Biochemist: The target is nicotinamide N-methyltransferase from Rhabditomorpha, possibly just one domain of it: MTGTTENDNTGEDEKPKDEECAAIEHKDKFNPTAYLNSFYKTASEDTAMQIVLFFLPGILYRLPQKVRSVLDLGAGPTVYLPISLRDRAENIYTSDYAPANRDTLINWIEDKSDFDWDNVCSWIANIEASMETGKQMQNKTRKLMRAVLDVNVHESPVVQSIVWKENEQVQVPDKFQVVSTVFCLEYSCETLEAYFRAVRSACSLIDEGGILIQGGVLDATTYNFGGKTFRCHRLKQAHIIESLKANGMATTAEQGYKFITHDDIFLLVSKKL

The starting design is a 79-residue minibinder: MNEEQKLFFLEKAVSTAKQLLGDSETSVIAVKDGVEEYYTNADNLEEFAKKDSVTMKFKGPEVTIIYTIGNDGVRVKHE

Here is the predicted structure of the unmutated complex.
Amino acid sequence: MTGTTENDNTGEDEKPKDEECAAIEHKDKFNPTAYLNSFYKTASEDTAMQIVLFFLPGILYRLPQKVRSVLDLGAGPTVYLPISLRDRAENIYTSDYAPANRDTLINWIEDKSDFDWDNVCSWIANIEASMETGKQMQNKTRKLMRAVLDVNVHESPVVQSIVWKENEQVQVPDKFQVVSTVFCLEYSCETLEAYFRAVRSACSLIDEGGILIQGGVLDATTYNFGGKTFRCHRLKQAHIIESLKANGMATTAEQGYKFITHDDIFLLVSKKL
Amino acid sequence: MNEEQKLFFLEKAVSTAKQLLGDSETSVIAVKDGVEEYYTNADNLEEFAKKDSVTMKFKGPEVTIIYTIGNDGVRVKHE
Repeated sequence: MTGTTENDNTGEDEKPKDEECAAIEHKDKFNPTAYLNSFYKTASEDTAMQIVLFFLPGILYRLPQKVRSVLDLGAGPTVYLPISLRDRAENIYTSDYAPANRDTLINWIEDKSDFDWDNVCSWIANIEASMETGKQMQNKTRKLMRAVLDVNVHESPVVQSIVWKENEQVQVPDKFQVVSTVFCLEYSCETLEAYFRAVRSACSLIDEGGILIQGGVLDATTYNFGGKTFRCHRLKQAHIIESLKANGMATTAEQGYKFITHDDIFLLVSKKL
Repeated sequence: MNEEQKLFFLEKAVSTAKQLLGDSETSVIAVKDGVEEYYTNADNLEEFAKKDSVTMKFKGPEVTIIYTIGNDGVRVKHE
């Protein structure tokens, strides 16, 4: 789920109006194909996605060389984060609130997706100086995918059910060594109070000594794709710092925190204290 | 990548290195038509964007970040 907002001023009169959606309507109104085509099909031209991919090496470098468990919390229909972790992660769990997104993730895992990730893979491979093809990168990643989870950051427990497992022997842990949530928390919320609850939910999934990767957009009140505009929480860096402190997460470099931002796109890494 | 795209990533590299490392020791190798030029700062980003490739090394206290931005794309290494 990308947090890039293409409609900074919801309600501008110069264009046909989108359907207005509350954040909770992601469940029933999120169109994965429109999302992927809007933000990921033209990866070489989408500045926000390029910025995220450019930031990732600096964040990922701070992870252990091997990571036993990664949760991609609120991944939407996207797999660029698992692909970027294909050489570090041993077990990857992905998740989303919207059933349509979970179906899209399952289709990709089973190699039945009709969305072409090759442009994104080429970008990642170039950054890494990797000789792998997009097909090789995706197949390596697929072998690490253990489950797709139904999640709701506004509920307890956060993981509502397991909607796909690689096999019957897969055990989904209660907590993960790395939890990644990019373009998720601010877009799942319309108020600061809801945002703080969502961060607490994400942090509750982090194992002792674990790590949070969080990314998103500052100052956006909406984002749009597929003829729909979704409301979101206007996020400030102060809100991020306050919420991390409240959940025992690092907020200084000495504690294991780094924050990168350009053009209101941010990415951070934070160690659980 | 064209000149405008290269400038974009050169600027992001300098900004990202500053955000991750604070002050750093900077060295730059710029290449045009097989000719290497060496610099000790990253002040000339518009000129660097005209090169075939630019490798910027930012040495911090705990890590060195190396960006290569050129016609063929972007590369990032941490050491």

How does it sit?

Structural biologist: Every structure and binding outcome here comes from prediction, with nothing measured. The binder's first helix lays F8, F9 and K12 against a target helix bearing I51 and F54, then reaches a target strand, K258 to H262, through S15, T16, Q19 and L20. The binder's fifth strand, including V74, V76 and H78, runs across target W123, I127, P57 and Y61. This design is our first baseline.

Biochemist: For the first round, characterise the binding outcome of F8->H.

Structural biologist: Predicted binding is severely impaired, so the baseline stays. F8, on the first helix, rests against target T47 and I51. With histidine, no reliable pose emerges. A smaller, more polar ring is probably a poor partner for the isoleucine.

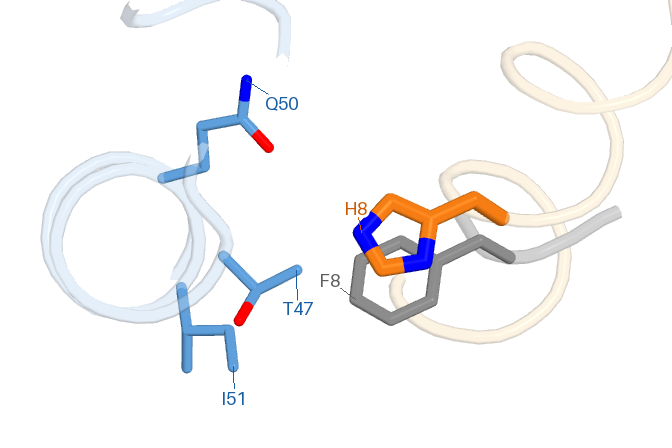
Binder mutation F8->H near target T47, Q50 and I51, with the old side chain gray, the new one orange and target residues blue. Here and below, any dashes link polar atoms that lie close in one sampled model; a bond that most other predictions lack is treated as absent in the text.

Biochemist: Would the V74->S variant be a stronger or a weaker candidate?

Structural biologist: Far weaker in the prediction, and it is dropped. V74 touches target F54 and W123 while its backbone hydrogen-bonds to N126 and I127. The variant has no dependable pose. Serine could still make backbone bonds, so I suspect the loss of valine's nonpolar, strand-favoring side chain.

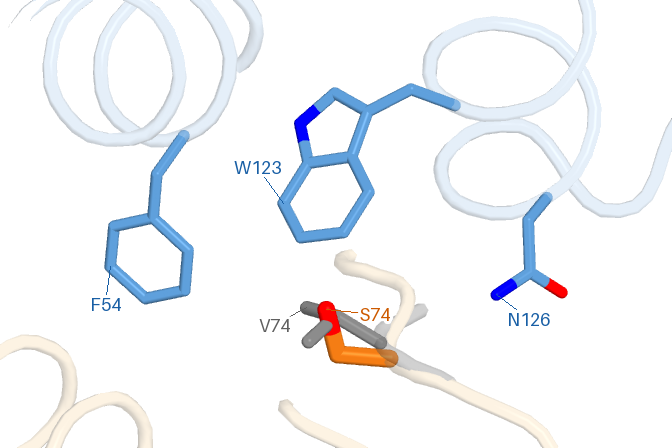
V74->S overlaid on the earlier design's pose, with target F54, W123 and N126.

Biochemist: What is your best estimate for L20->N: does it strengthen, weaken or preserve binding?

Structural biologist: It greatly weakens predicted binding, so leucine stays. L20, on the first helix, lies against target K258 and I260, and its backbone hydrogen-bonds to K258. The variant cannot be placed with confidence. Asparagine's polar amide presumably cannot replace leucine's hydrophobic contact.

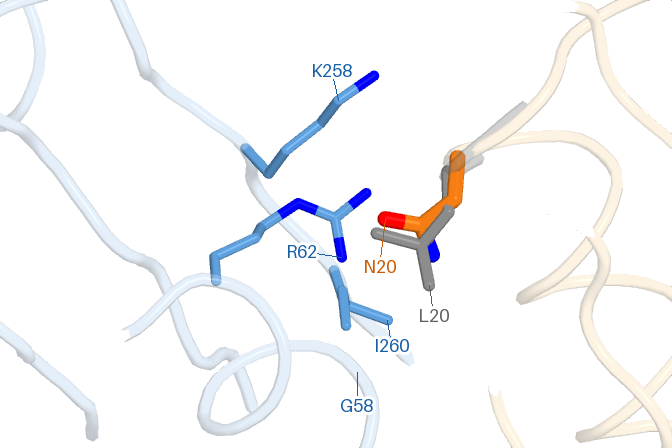
L20->N overlaid on the earlier design's pose, with target G58, R62, K258 and I260.

Biochemist: Does F9->P retain, exceed or fall short of the baseline's binding?

Structural biologist: It is predicted to fall far short, and is discarded. F9 nestles among target Q50, F54 and W123, whereas the variant finds no trustworthy pose. Proline removes the aromatic ring and lacks the backbone NH that a helix uses for hydrogen bonding. Either could be responsible.

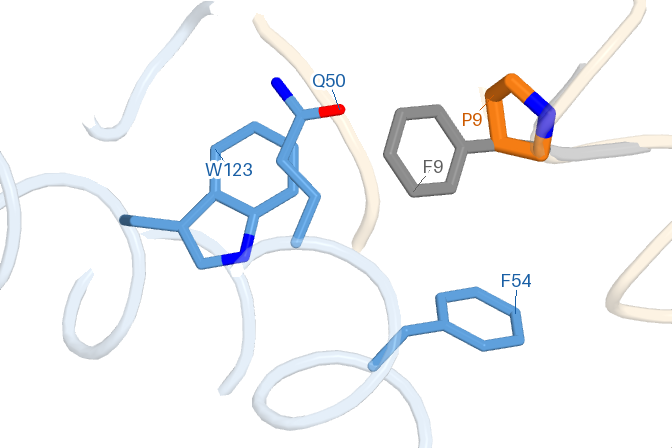
F9->P overlaid on the earlier design's pose, with target Q50, F54 and W123.

Biochemist: How would you characterise R75->Y?

Structural biologist: Modelled binding is impaired, so arginine remains. On the fifth strand, R75 leans against A129 in a target loop. Tyrosine gives that up and only grazes N126 and I127, while binder F8 loses contact with target I51. The rigid ring may fit this edge less well than a flexible chain.

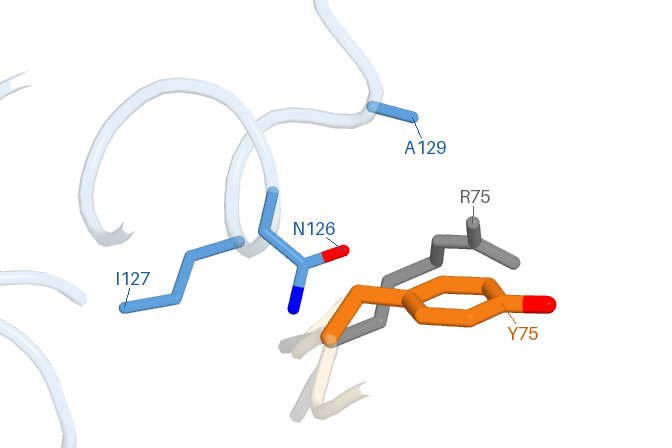
R75->Y with target N126, I127 and A129.

Biochemist: Is V76->I a stronger or a weaker candidate?

Structural biologist: Stronger, the prediction suggests, and it becomes the baseline. V76 touches target P57 and I127 and forms a backbone-to-backbone hydrogen bond with I127. Isoleucine keeps all that and also reaches F54, though binder H78 loses target G58. The extra carbon likely fills hydrophobic space while preserving the branched shape that suits a strand.

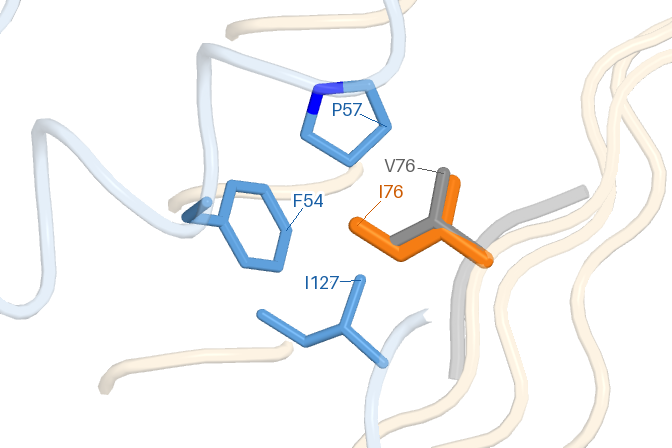
V76->I with target F54, P57 and I127.

Biochemist: What is your estimate for Y67->R?

Structural biologist: It sharply weakens computed binding, so we keep tyrosine. Y67, on the fourth strand, meets target F54. With arginine, the pose is uncertain. Replacing an aromatic ring with a charged group probably disrupts the nonpolar cluster around that phenylalanine.

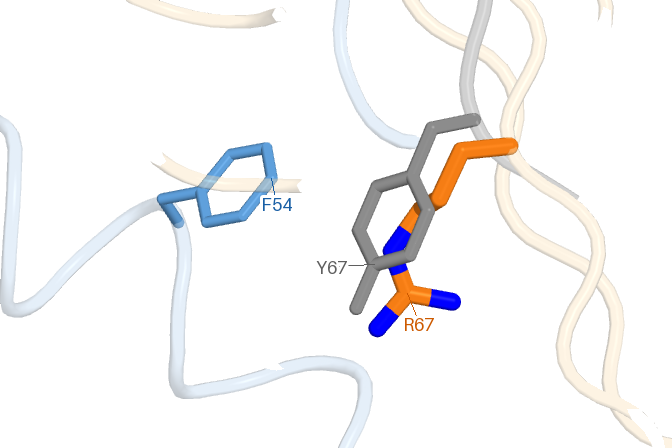
Y67->R with target F54.

Biochemist: Determine how Q19->I compares with the baseline.

Structural biologist: Its predicted binding falls well short, and the baseline stands. Q19, on the first helix, contacts target I260 and hydrogen-bonds to the backbone of T261. No convincing pose appears for the variant. Isoleucine's side chain cannot make that bond, which suggests that hydrophobicity alone is insufficient here.

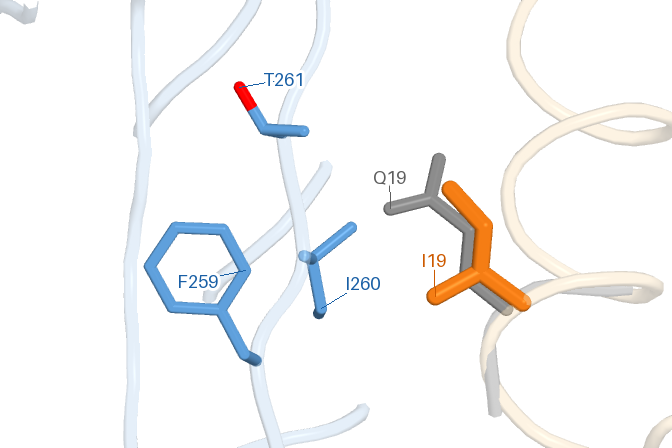
Q19->I overlaid on the earlier design's pose, with target F259, I260 and T261.

Biochemist: Characterise the outcome of L20->E.

Structural biologist: Predicted binding is impaired, so L20 stays. Glutamate keeps leucine's contact and backbone bond with target K258 and adds a salt bridge to R62, while binder H78 regains target G58. However, position 20 loses target I260, as do binder T16 and Q19. Taken with the asparagine result, this suggests that covering I260 is worth more than a new charge pair.

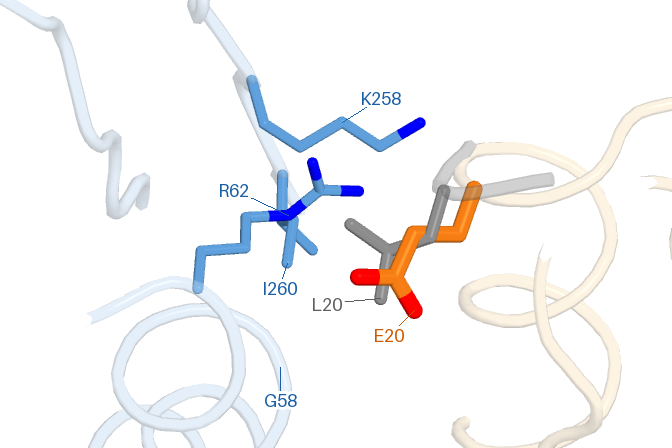
L20->E with target G58, R62, K258 and I260.

Biochemist: Would K12->R make a stronger or a weaker candidate?

Structural biologist: Stronger, as modelled, and it joins I76 in the baseline. K12 lies against target I51, F54 and H262 and forms a salt bridge with D263. Arginine gives up I51 and the salt bridge, keeps F54 and H262, and adds a hydrogen bond to H262. Binder H78 also recovers target G58. The flat guanidinium group may suit the histidine better, although the contacts show a trade and don't fully explain the gain.

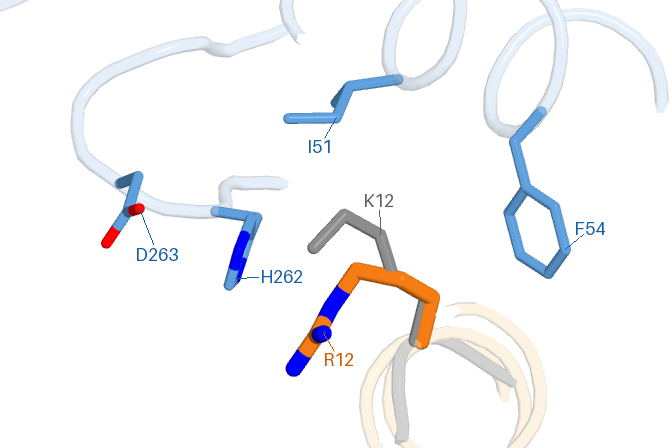
K12->R with target I51, F54, H262 and D263.

Biochemist: Does F9->W strengthen, weaken or preserve binding, by your estimate?

Structural biologist: It strengthens predicted binding and is carried forward with R12 and I76. Tryptophan keeps phenylalanine's contacts with target Q50, F54 and W123 and extends to I51. The larger ring system probably covers more of this hydrophobic patch, while the helix keeps the normal backbone that proline would disturb.

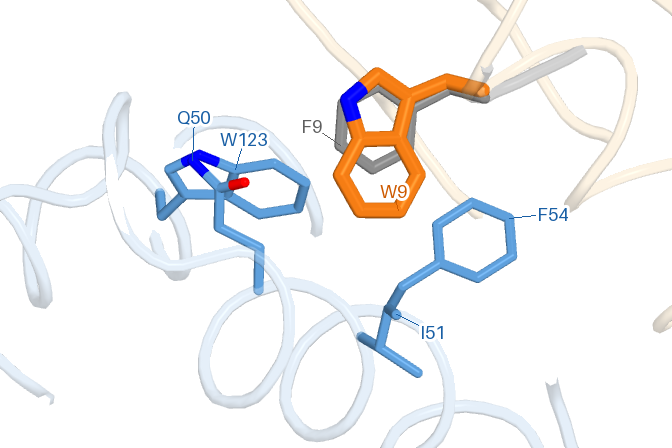
F9->W with target Q50, I51, F54 and W123.

Biochemist: Does A13->Y retain, exceed or fall short of the baseline?

Structural biologist: It falls far short in the prediction, so alanine stays. A13, on the first helix, only brushes target F54, and tyrosine makes fuller contact. Binder R12 swaps its hydrogen bond to target H262 for a salt bridge with D263, and binder T16 gains a hydrogen bond to H262. Those contacts don't explain so large a drop. Crowding around F54 is one possibility.

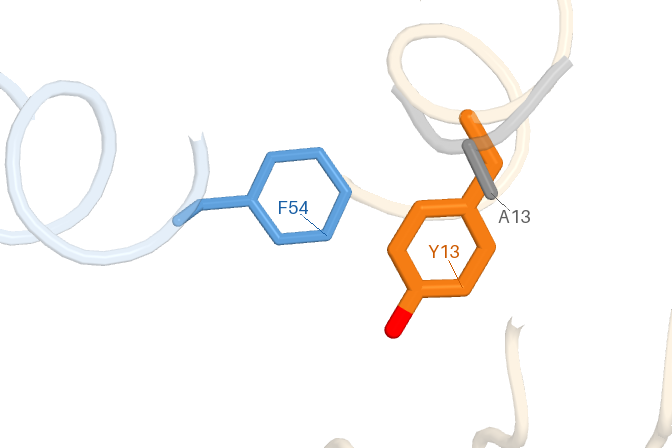
A13->Y with target F54.

Biochemist: How would you characterise F8->D?

Structural biologist: Computed binding is badly impaired, and the baseline holds. Aspartate gives up F8's contact with target I51 and puts a negative charge near target D46. Binder R12 gains I51 and the D263 salt bridge but loses its hydrogen bond to H262, and binder L20 no longer rests against target K258. Repulsion may contribute, but histidine also fares poorly, so the shared cause is likelier the missing hydrophobic ring.

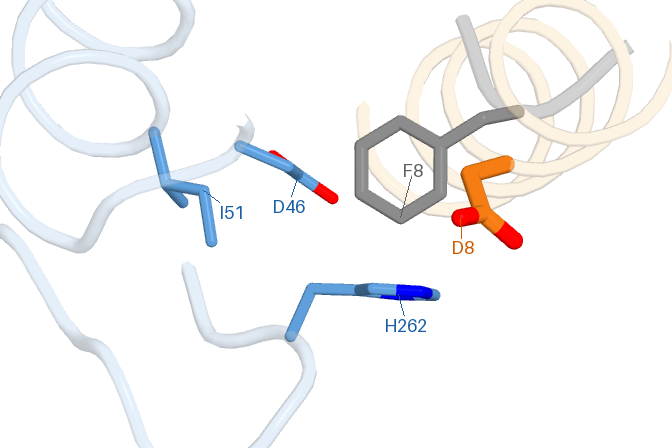
F8->D with target D46, I51 and H262.

Biochemist: Would E79->K be a stronger or a weaker candidate?

Structural biologist: Neither, since predicted binding is about the same, and E79 is kept. It ends the fifth strand with no steady target contact, and lysine only skims target Y61. The position seems too peripheral for a charge reversal to matter.

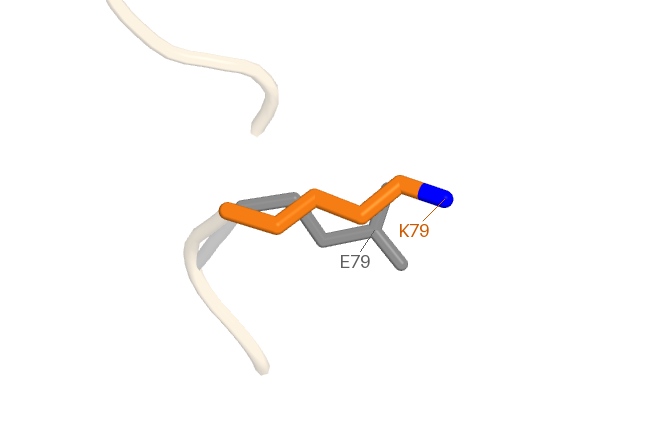
E79->K, with no target residue near enough to be drawn.

Biochemist: Which design comes out best overall?

Structural biologist: The one carrying F9->W/K12->R/V76->I. It is predicted to bind far better than the start, with a confidently modelled interface. Its sequence is: MNEEQKLFWLERAVSTAKQLLGDSETSVIAVKDGVEEYYTNADNLEEFAKKDSVTMKFKGPEVTIIYTIGNDGVRIKHE

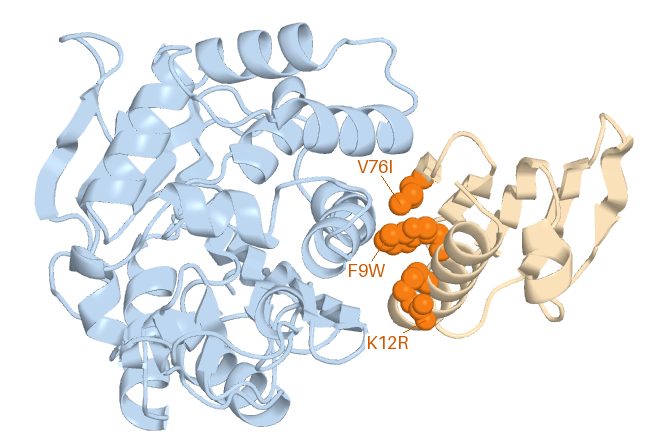
The whole final complex, with the target pale blue, the binder pale orange and side chains that differ from the start as orange spheres.

Biochemist: So what does this target want from a binder?

Structural biologist: The predictions favor close nonpolar packing around target F54 and its neighbors I51, W123 and I127. On the binder, that means phenylalanine at 8, tryptophan at 9, tyrosine at 67, and branched hydrophobic residues at 74 and 76, with backbone hydrogen bonds to I127. Along the target strand, they favor leucine at 20 against I260, glutamine at 19 bonding to the T261 backbone, and arginine at 12 bonding to H262. Arginine is also preferred to tyrosine at 75, while 79 tolerates either charge.

They disfavor polar or charged replacements at 8, 20, 67 and 74, proline at 9, a bulky ring at 13, and losing the hydrogen-bonding side chain at 19. Modestly enlarging an existing contact looks more promising than trading hydrophobic contact for a salt bridge.